Mutations in a nanobody modelled against a STAS domain-containing protein

The target is a STAS domain-containing protein from Propionibacteriales, possibly a single domain of it.

Target sequence: MSEQDRRLWHVTLTVAGDTVEPMLLRGALSRLREERPFIDTVEFTQNSAELQFWDEGAAMLDVASLALRLWSEHRESAGLPNWETVGLEVVEKSVRDTRGGVRSDQLTAPAPHPFHL

Starting nanobody, numbered sequentially along the chain: QVQLQESGGGLVQAGGSLRLSCAASGSIFGIYSMGWYRQAPGKEREQVAGIDLDGTTTYADSVKGRFTISRDNDTVYLQMNSLKPEDTAVYYCAAERKFFSRGYEPETYWGQGTQVTVSS

Predicted structure:
């Protein structure tokens, strides 16, 4: 793949499972970030976590496929529980940058409905 | 593709100050860590200062206390005070990021460099 075919994608990965003591979970998640420095942010509750990071790839599906393996491949070394992936968002940078700024136009409603006539 | 453009270099007398700027294309704020490197003739390129995504700064021992790195969105600055002839070099801006898809190998982009010459 040429460098011109590379695209940047923002990934949000959500995992969830059984409740874990919050201090233990915080420590384990901190270790995960230290071991996997591509991870930008981690937000969590006692039974869920949301990881955010940037990745590069020519196709959204390739980025998504790799992201879905993140927890199963890296949780064990950090001492994290065997939670399931329950959410994934992959959005290209150019679209994401636009979403964070200017309000988009709305679709307008069509002329009066046939139901009323 | 990220493109970096340095500016602010020039000739200055020892003890003087310069402020380097590096403008980045592609809206890299929040994605790439940034840094300044320098290379004097016949020497290896060395890191001078770095700033991570969380704002944490690092400095080479030779410039600590004299140089300050800062960042404003896609622009990074290097304030150079109390300049010495030994600071004479080409200064390069760099942007670095580790990606999951690249097996943790960092991706680094470099600027073209700006000359700083410190006369005695």
């Amino acid at each position: 793949m040429s460098e011109q075919d590379r695209r940047l994608w923002h990934v949000t990965l959500t995992v969830a499972g059984d409740t874990v003591e919050p201090m233990l979970l915080r420590g384990a998640l901190s270790r995960l970030r230290e071991e996997r420095p591509f991870i930008d942010t981690v937000e969590f509750t006692q039974n869920s976590a949301e990881l955010q990071f940037w990745d590069e790839g020519a196709a959204m599906l390739d980025v998504a496929s790799l992201a879905l393996r993140l927890w199963s491949e890296h949780r064990e070394s950090a001492g994290l529980p065997n939670w399931e992936t329950v959410g994934l968002e992959v959005v290209e940078k150019s679209v994401r940058d636009t979403r964070g700024g200017v309000r988009s136009d709305q679709l307008t409603a069509p002329a009066p409905h046939p139901f009323h006539l | 593709q990220v493109q970096l453009q340095e500016s602010g270099g020039g000739l200055v007398q020892a003890g003087g100050s310069l402020r380097l700027s590096c403008a980045a294309s592609g809206s890299i704020f929040g994605i790439y860590s940034m840094g300044w490197y320098r290379q004097a003739p016949g020497k290896e390129r060395e890191q001078v200062a770095g700033i991570d995504l969380d704002g944490t700064t690092t400095y080479a021992d030779s410039v600590k206390g004299r140089f300050t790195i800062s960042r404003d969105n896609d622009t990074v600055y290097l304030q150079m005070n109390s300049l010495k002839p030994e600071d004479t070099a080409v200064y390069y801006c760099a942007a670095e990021r580790k990606f999951f898809s690249r097996g943790y190998e960092p991706e680094t982009y470099w600027g073209q460099g700006t000359q700083v010459t410190v006369s005695s």

All structures and binding changes reported here are computed predictions, not laboratory measurements.

Upon F100Y, the complex with the target is predicted to form more readily than with the starting nanobody. In the binder's CDR3, Phe100 sits among target Phe38, Phe53, Leu66, Leu70 and His74. Tyr100 keeps these contacts and adds a hydrogen bond to His74 and a backbone hydrogen bond to target Asp55, while binder Gly26 and Tyr109 lose their bonds to target Lys93 and Arg6, respectively. A ring with a polar tip plausibly suits a hydrophobic pocket edged by histidine. This mutant becomes the baseline.

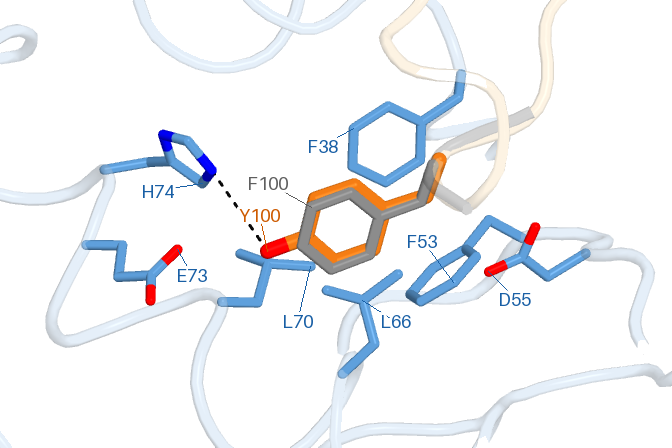
F100Y among target Phe38, Phe53, Leu66, Leu70 and His74, with the old side chain gray, the new one orange and target residues blue. Dashes in these pictures mark polar contacts in a single prediction; the text goes by what most predictions agree on, which may be fewer bonds.

The L53I variant's predicted affinity is far lower than that of the baseline. Leu53, in CDR2, only grazes target Asp40. In the mutant the pose shifts, and Ile53 lies against target Trp54 and Lys93. Binder Ile31 loses both of those partners, Ser27 loses its backbone bond to Lys93, and Asp52 approaches the like charge of target Asp40. A new contact between binder Lys98 and target Phe38 apparently does not compensate, and the mutation is not kept.

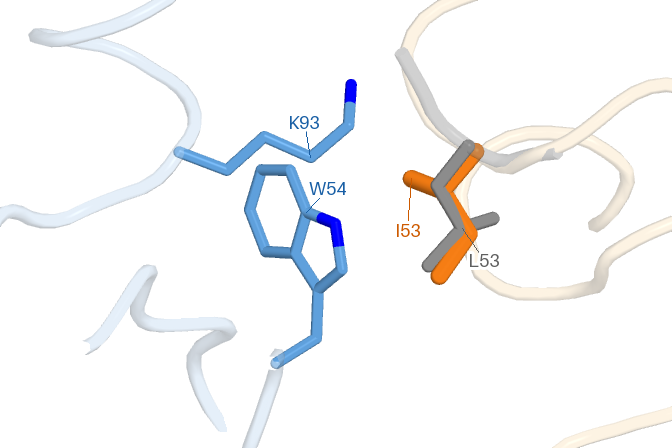
L53I near target Trp54 and Lys93, with the old binder laid onto the new pose.

Introducing I31L/L53I/F99D is expected to lower binding sharply, and no reliable complex is obtained. In the baseline, Ile31 in CDR1 rests on target Trp54 and Lys93, and Phe99 in CDR3 covers target Leu8, Trp54, Asp55 and Glu56. Aspartate at 99 would replace a ring with a negative charge beside acidic residues. That looks unfavorable, but L53I is already damaging alone, so its share is unknown.

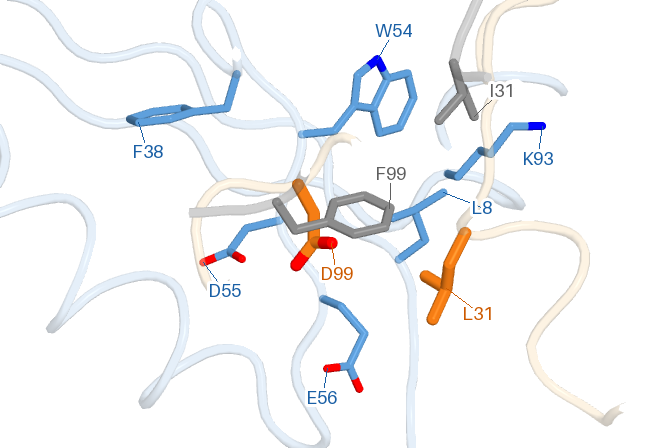
F99D and I31L with target Leu8, Trp54, Asp55, Glu56 and Lys93.

For the binder carrying I31L/Y100G/E107F, the modelled association is strongly disfavored relative to the baseline. Glycine removes the side chain that fills the pocket around target Phe38 and Phe53, Phe107 cannot make the salt bridge that Glu107 forms with target Arg6, and Leu31 reshapes the contact with target Trp54. The mutant's placement is too uncertain to show which matters most.

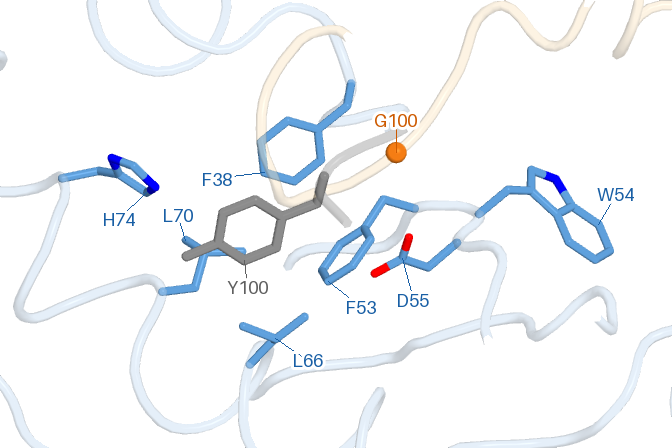
Y100G with target Phe38, Phe53, Leu66, Leu70 and His74.

Upon S101L, the complex is predicted to form far less readily. Ser101, in CDR3, hydrogen-bonds to target Asp55 through both backbone and side chain, and also to the backbone of target Glu56. Leucine is bulkier and has no hydroxyl. No dependable pose remains, which suggests that this acidic stretch of strand needs a small polar partner.

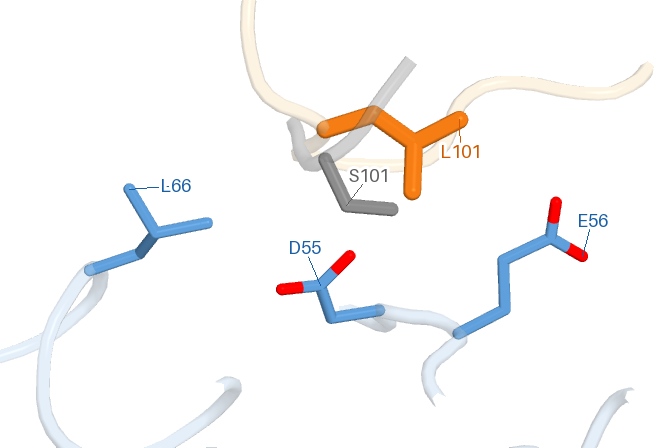
S101L beside target Asp55, Glu56 and Leu66.

The F99H variant's computed affinity also falls far below the baseline's, with no settled binding mode. Histidine retains a ring, but a smaller and more polar one, which probably covers target Leu8 and Trp54 less well than phenylalanine. As a single mutation, it shows how sensitive the prediction is to position 99.

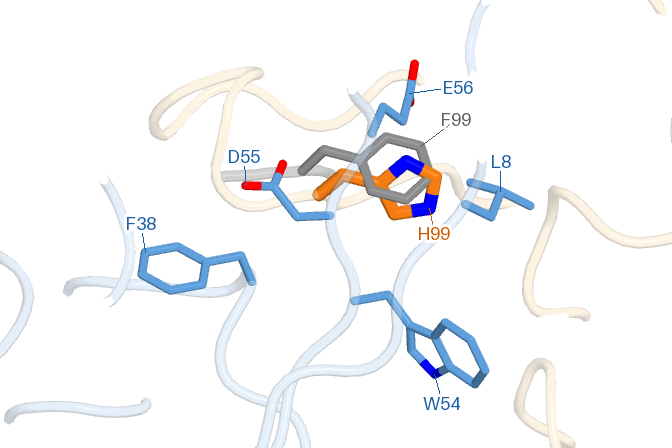
F99H near target Leu8, Trp54, Asp55 and Glu56.

Introducing I31W/L53R/F99W is predicted to weaken binding greatly. Ile31 and Phe99 both touch target Trp54, and tryptophans at both positions may crowd it. Arg53 could in principle pair with target Asp40, but the model finds no convincing arrangement in which to judge this, and the effects cannot be separated.

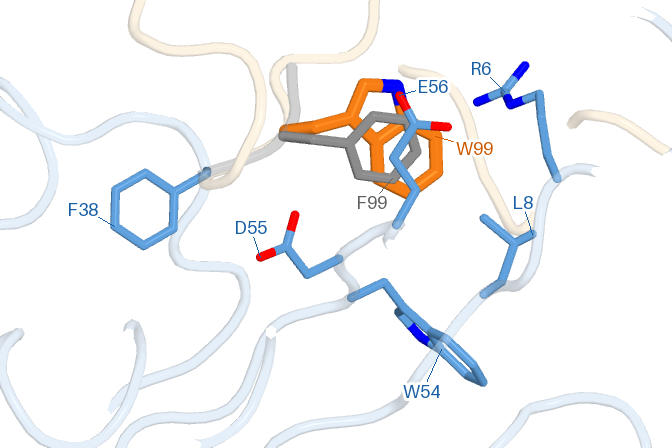
F99W with target Arg6, Leu8, Trp54, Asp55 and Glu56.

For the binder carrying I31K/R97K/Y100F, predicted association is much poorer than for the baseline, and the pose is unresolved. Arg97, in CDR3, forms a salt bridge with target Asp40, hydrogen-bonds to the backbone of target Phe38 and lies against target Trp54. Lysine keeps its charge but lacks the flat guanidinium group. Lys31 would bring a positive charge close to target Lys93, and Phe100 undoes the earlier gain. Any of these may contribute.

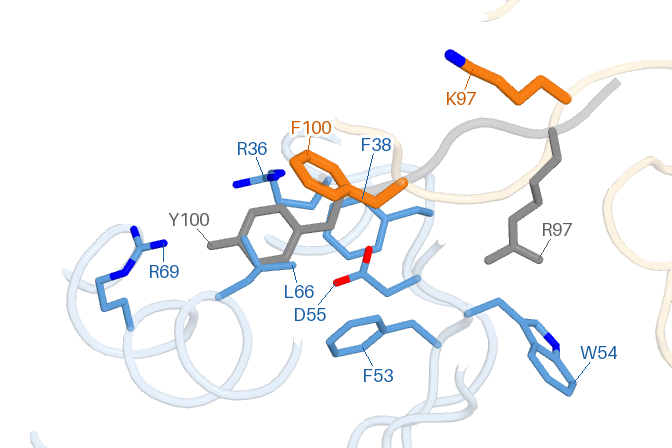
Y100F and R97K with target Phe38, Phe53, Trp54, Asp55 and Leu66.

Upon S27A/I31P/R102K, the modelled complex forms far less readily and has no trustworthy geometry. Ser27 bonds to target Lys93 through its backbone, which alanine could also do, whereas proline at 31 may distort CDR1 where it meets target Trp54. Arg102 forms a salt bridge with target Glu56 while lying near the like charge of target Arg6, and lysine alters that geometry. No single cause is established.

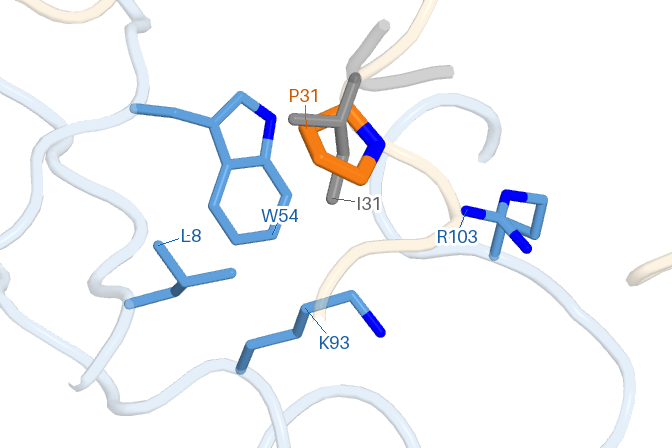
I31P near target Leu8, Trp54 and Lys93.

The S27K/Y100V variant is expected to have far lower affinity than the baseline. Lys27 would place a positive charge next to target Lys93, and the short, branched Val100 may not reach far enough into the pocket lined by target Phe38, Phe53 and Leu66. Without a credible model of the complex, both explanations remain tentative.

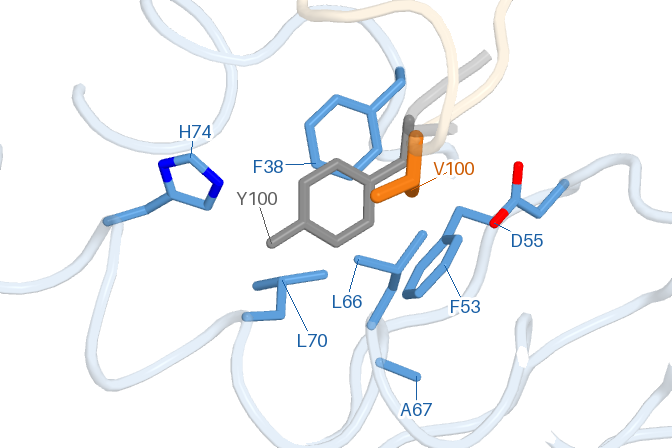
Y100V with target Phe38, Phe53, Leu66, Leu70 and His74.

Introducing R97S/K98D/Y104Q sharply reduces predicted binding and leaves the binder's position undetermined. All are CDR3 mutations. Ser97 cannot form the salt bridge to target Asp40, Asp98 reverses the charge of the residue resting on target Pro37, and Gln104 removes a ring that touches target Phe38 and hydrogen-bonds to target His74. Exchanging positive for negative charge near Asp40 may contribute, although no mutation is isolated.

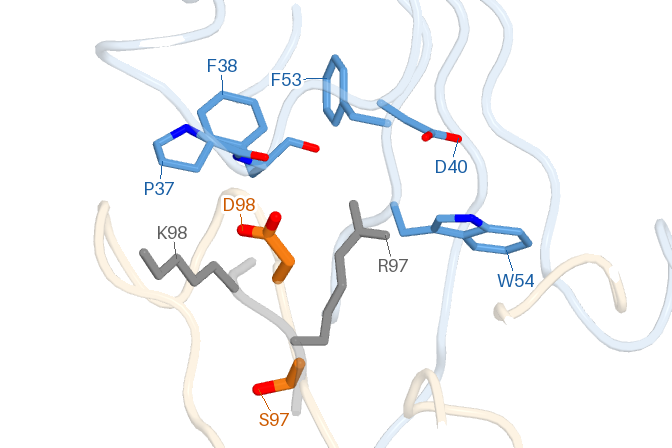
K98D and R97S with target Pro37, Phe38, Asp40 and Trp54.

For the binder carrying Y100L, the computed association is on par with the baseline. Leu100 still meets target Phe38, Phe53 and Leu66, but loses Leu70, His74 and the backbone bond to Asp55. Binder Glu107 also loses its salt bridge to target Arg6. The contacts do not explain why so much can be lost at no evident cost, but the result suggests that hydrophobic filling matters more here than an aromatic ring or the bond to His74. Tyr100 stays in the baseline.

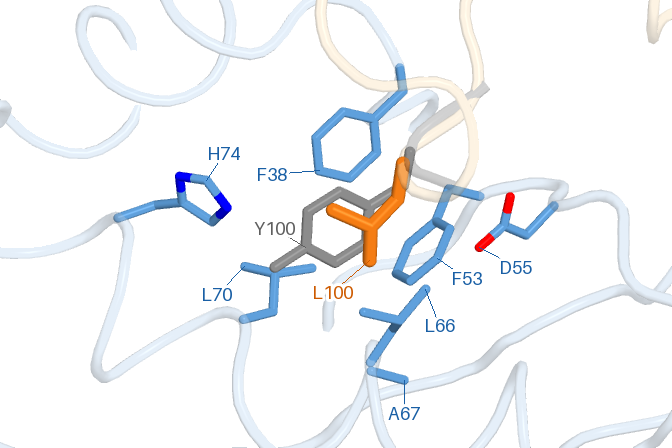
Y100L among target Phe38, Phe53, Leu66, Leu70 and His74.

Upon D54L/E96K/Y100L, the complex is predicted to form about as readily as the baseline complex. Binder positions 54, in CDR2, and 96, in CDR3, have no persistent target contact before or after, which may be why they tolerate changes of charge. Leu100 again meets target Phe38, Phe53 and Leu66, this time keeping the backbone bond to Asp55, and binder Arg102 gains a contact with target Arg6. These mutations are not carried forward.

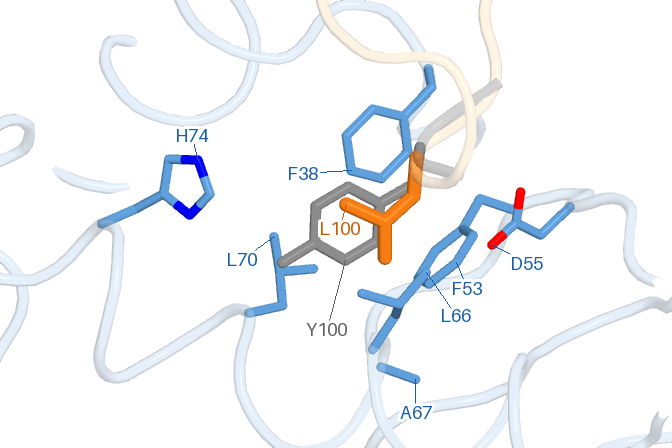
Y100L with target Phe38, Phe53, Asp55 and Leu66.

The I28T variant's modelled affinity is far below that of the baseline. Neither residue at this CDR1 position touches the target consistently, yet the pose shifts. Binder Ile31 leaves target Trp54 and Lys93, Ser27 loses its bond to Lys93, and Asp52 nears target Asp40. Binder Leu53 now meets Trp54, and binder Asp54 pairs with target Arg96. The rearrangement resembles that seen with L53I and suggests that Ile28 helps indirectly, perhaps by supporting the shape of CDR1.

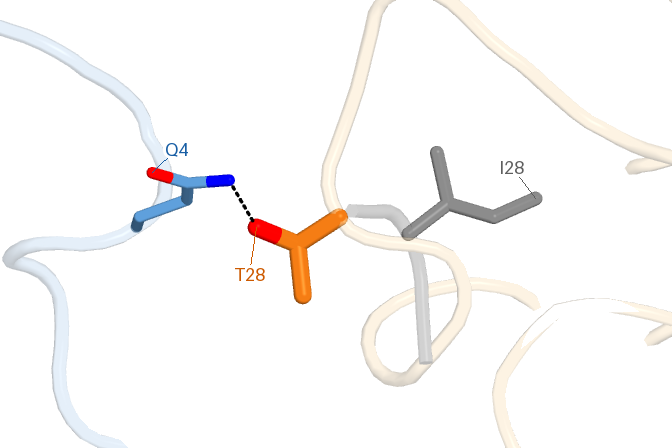
I28T and target Gln4, with the old binder laid onto the new pose.

Introducing K98N/F99L/Y100F is expected to lower binding substantially, and no well-defined complex emerges. Asn98 shortens the side chain lying on target Pro37, Leu99 removes the ring from target Leu8 and Trp54, and Phe100 gives up the hydrogen bond to target His74. The result fits a need for phenylalanine at 99, though it does not test that alone.

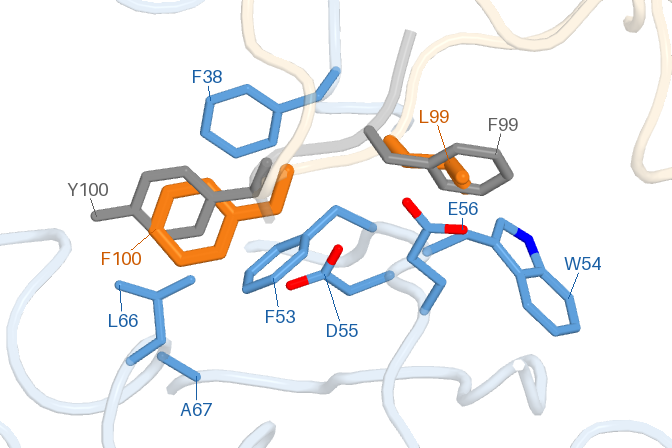
Y100F and F99L with target Phe38, Phe53, Trp54, Asp55 and Glu56.

For the binder carrying T56S/Y104S, the predicted association is favored over the baseline. Position 56, in CDR2, has no lasting target contact with either side chain. Ser104 gives up the contact with target Phe38 and the hydrogen bond to target His74 that Tyr104 makes, and forms nothing steady in return. The contacts therefore do not account for the gain, and neither mutation can be credited alone, but the ring at 104 appears dispensable. Both enter the baseline.

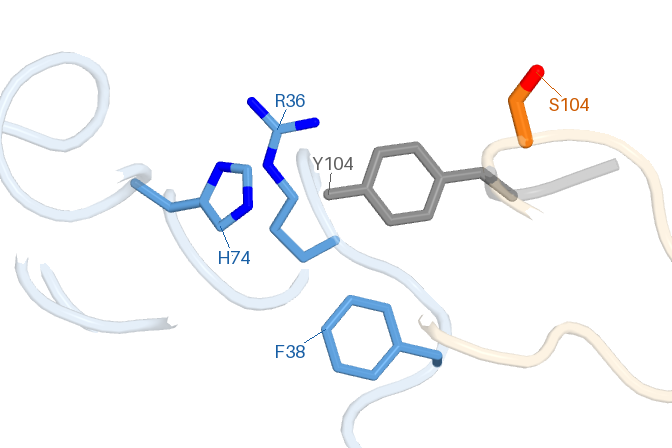
Y104S near target Arg36, Phe38 and His74.

Upon L53I/D54F/K98I, the complex is predicted to form more readily than with this new baseline. Ile53 now rests against target Asp40, which Leu53 only brushed, and Phe54 reaches target Asp40 and Thr41, where binder Asp54 had no steady contact. Ile98 keeps target Pro37 and adds target Phe38, while binder Ser27 loses its backbone bond to target Lys93. Broader nonpolar coverage and the removal of a negative charge near Asp40 may both help. L53I alone was strongly unfavorable in the earlier baseline, so its effect either depends on context or is outweighed here. All three mutations are carried forward.

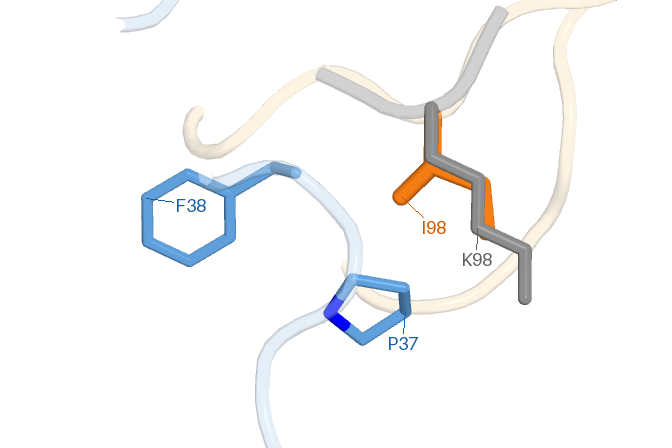
K98I against target Pro37 and Phe38.

The R97K/Y100L variant's predicted affinity is lower than the baseline's. Lys97 preserves the salt bridge to target Asp40 and the bond to the backbone of target Phe38, but loses target Trp54. Leu100 keeps target Phe38, Phe53, Leu66 and the backbone bond to Asp55, but loses Leu70 and His74. Because Y100L was neutral earlier, the loss of arginine's contact with Trp54 is the likelier cause, although the background has since changed. Neither mutation is kept.

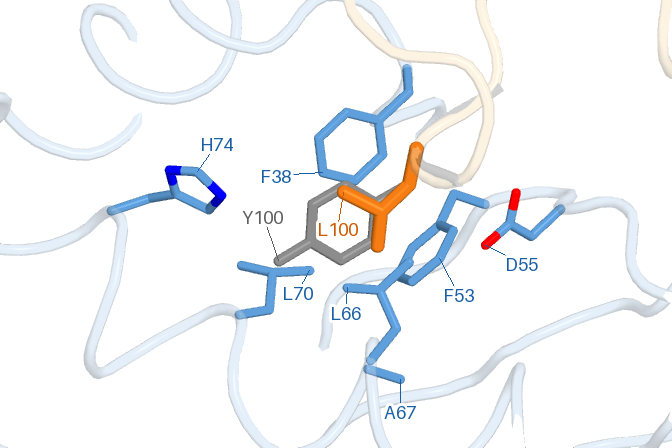
Y100L with target Phe38, Phe53, Asp55, Leu66, Leu70 and His74.

The best design carries L53I/D54F/T56S/K98I/F100Y/Y104S. It is predicted to bind far better than the starting nanobody, and its interface is modelled with confidence.

Final sequence: QVQLQESGGGLVQAGGSLRLSCAASGSIFGIYSMGWYRQAPGKEREQVAGIDIFGSTTYADSVKGRFTISRDNDTVYLQMNSLKPEDTAVYYCAAERIFYSRGSEPETYWGQGTQVTVSS

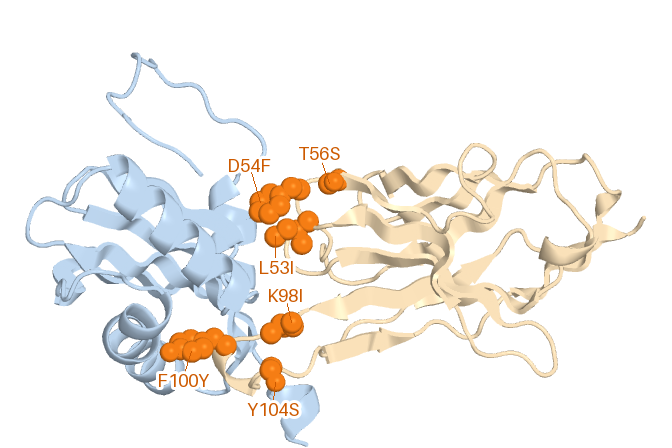
The final complex, with the target pale blue, the binder pale orange and the side chains that differ from the start as orange spheres.

The predictions favor an interface carried by binder residues 97 to 101. Position 97 prefers arginine, which pairs with target Asp40 while lying on target Trp54. Position 99 prefers phenylalanine over target Leu8 and Trp54, and every mutant that replaces it fares far worse. Position 100 needs a sizable hydrophobic side chain in the pocket of target Phe38, Phe53 and Leu66, with tyrosine preferred and leucine tolerated. Position 101 favors a small hydrogen-bonding serine against target Asp55 and Glu56. Around this core, the models favor nonpolar residues at 53, 54 and 98, as a set, covering target Pro37, Phe38, Asp40 and Thr41. They retain Ile31 against target Trp54 and Lys93, and Glu107 and Tyr109 against target Arg6, while position 104 can be small. They disfavor histidine at 99, leucine at 101, threonine at 28, L53I on its own and, less certainly, very small residues at 100 and changes to Ile31.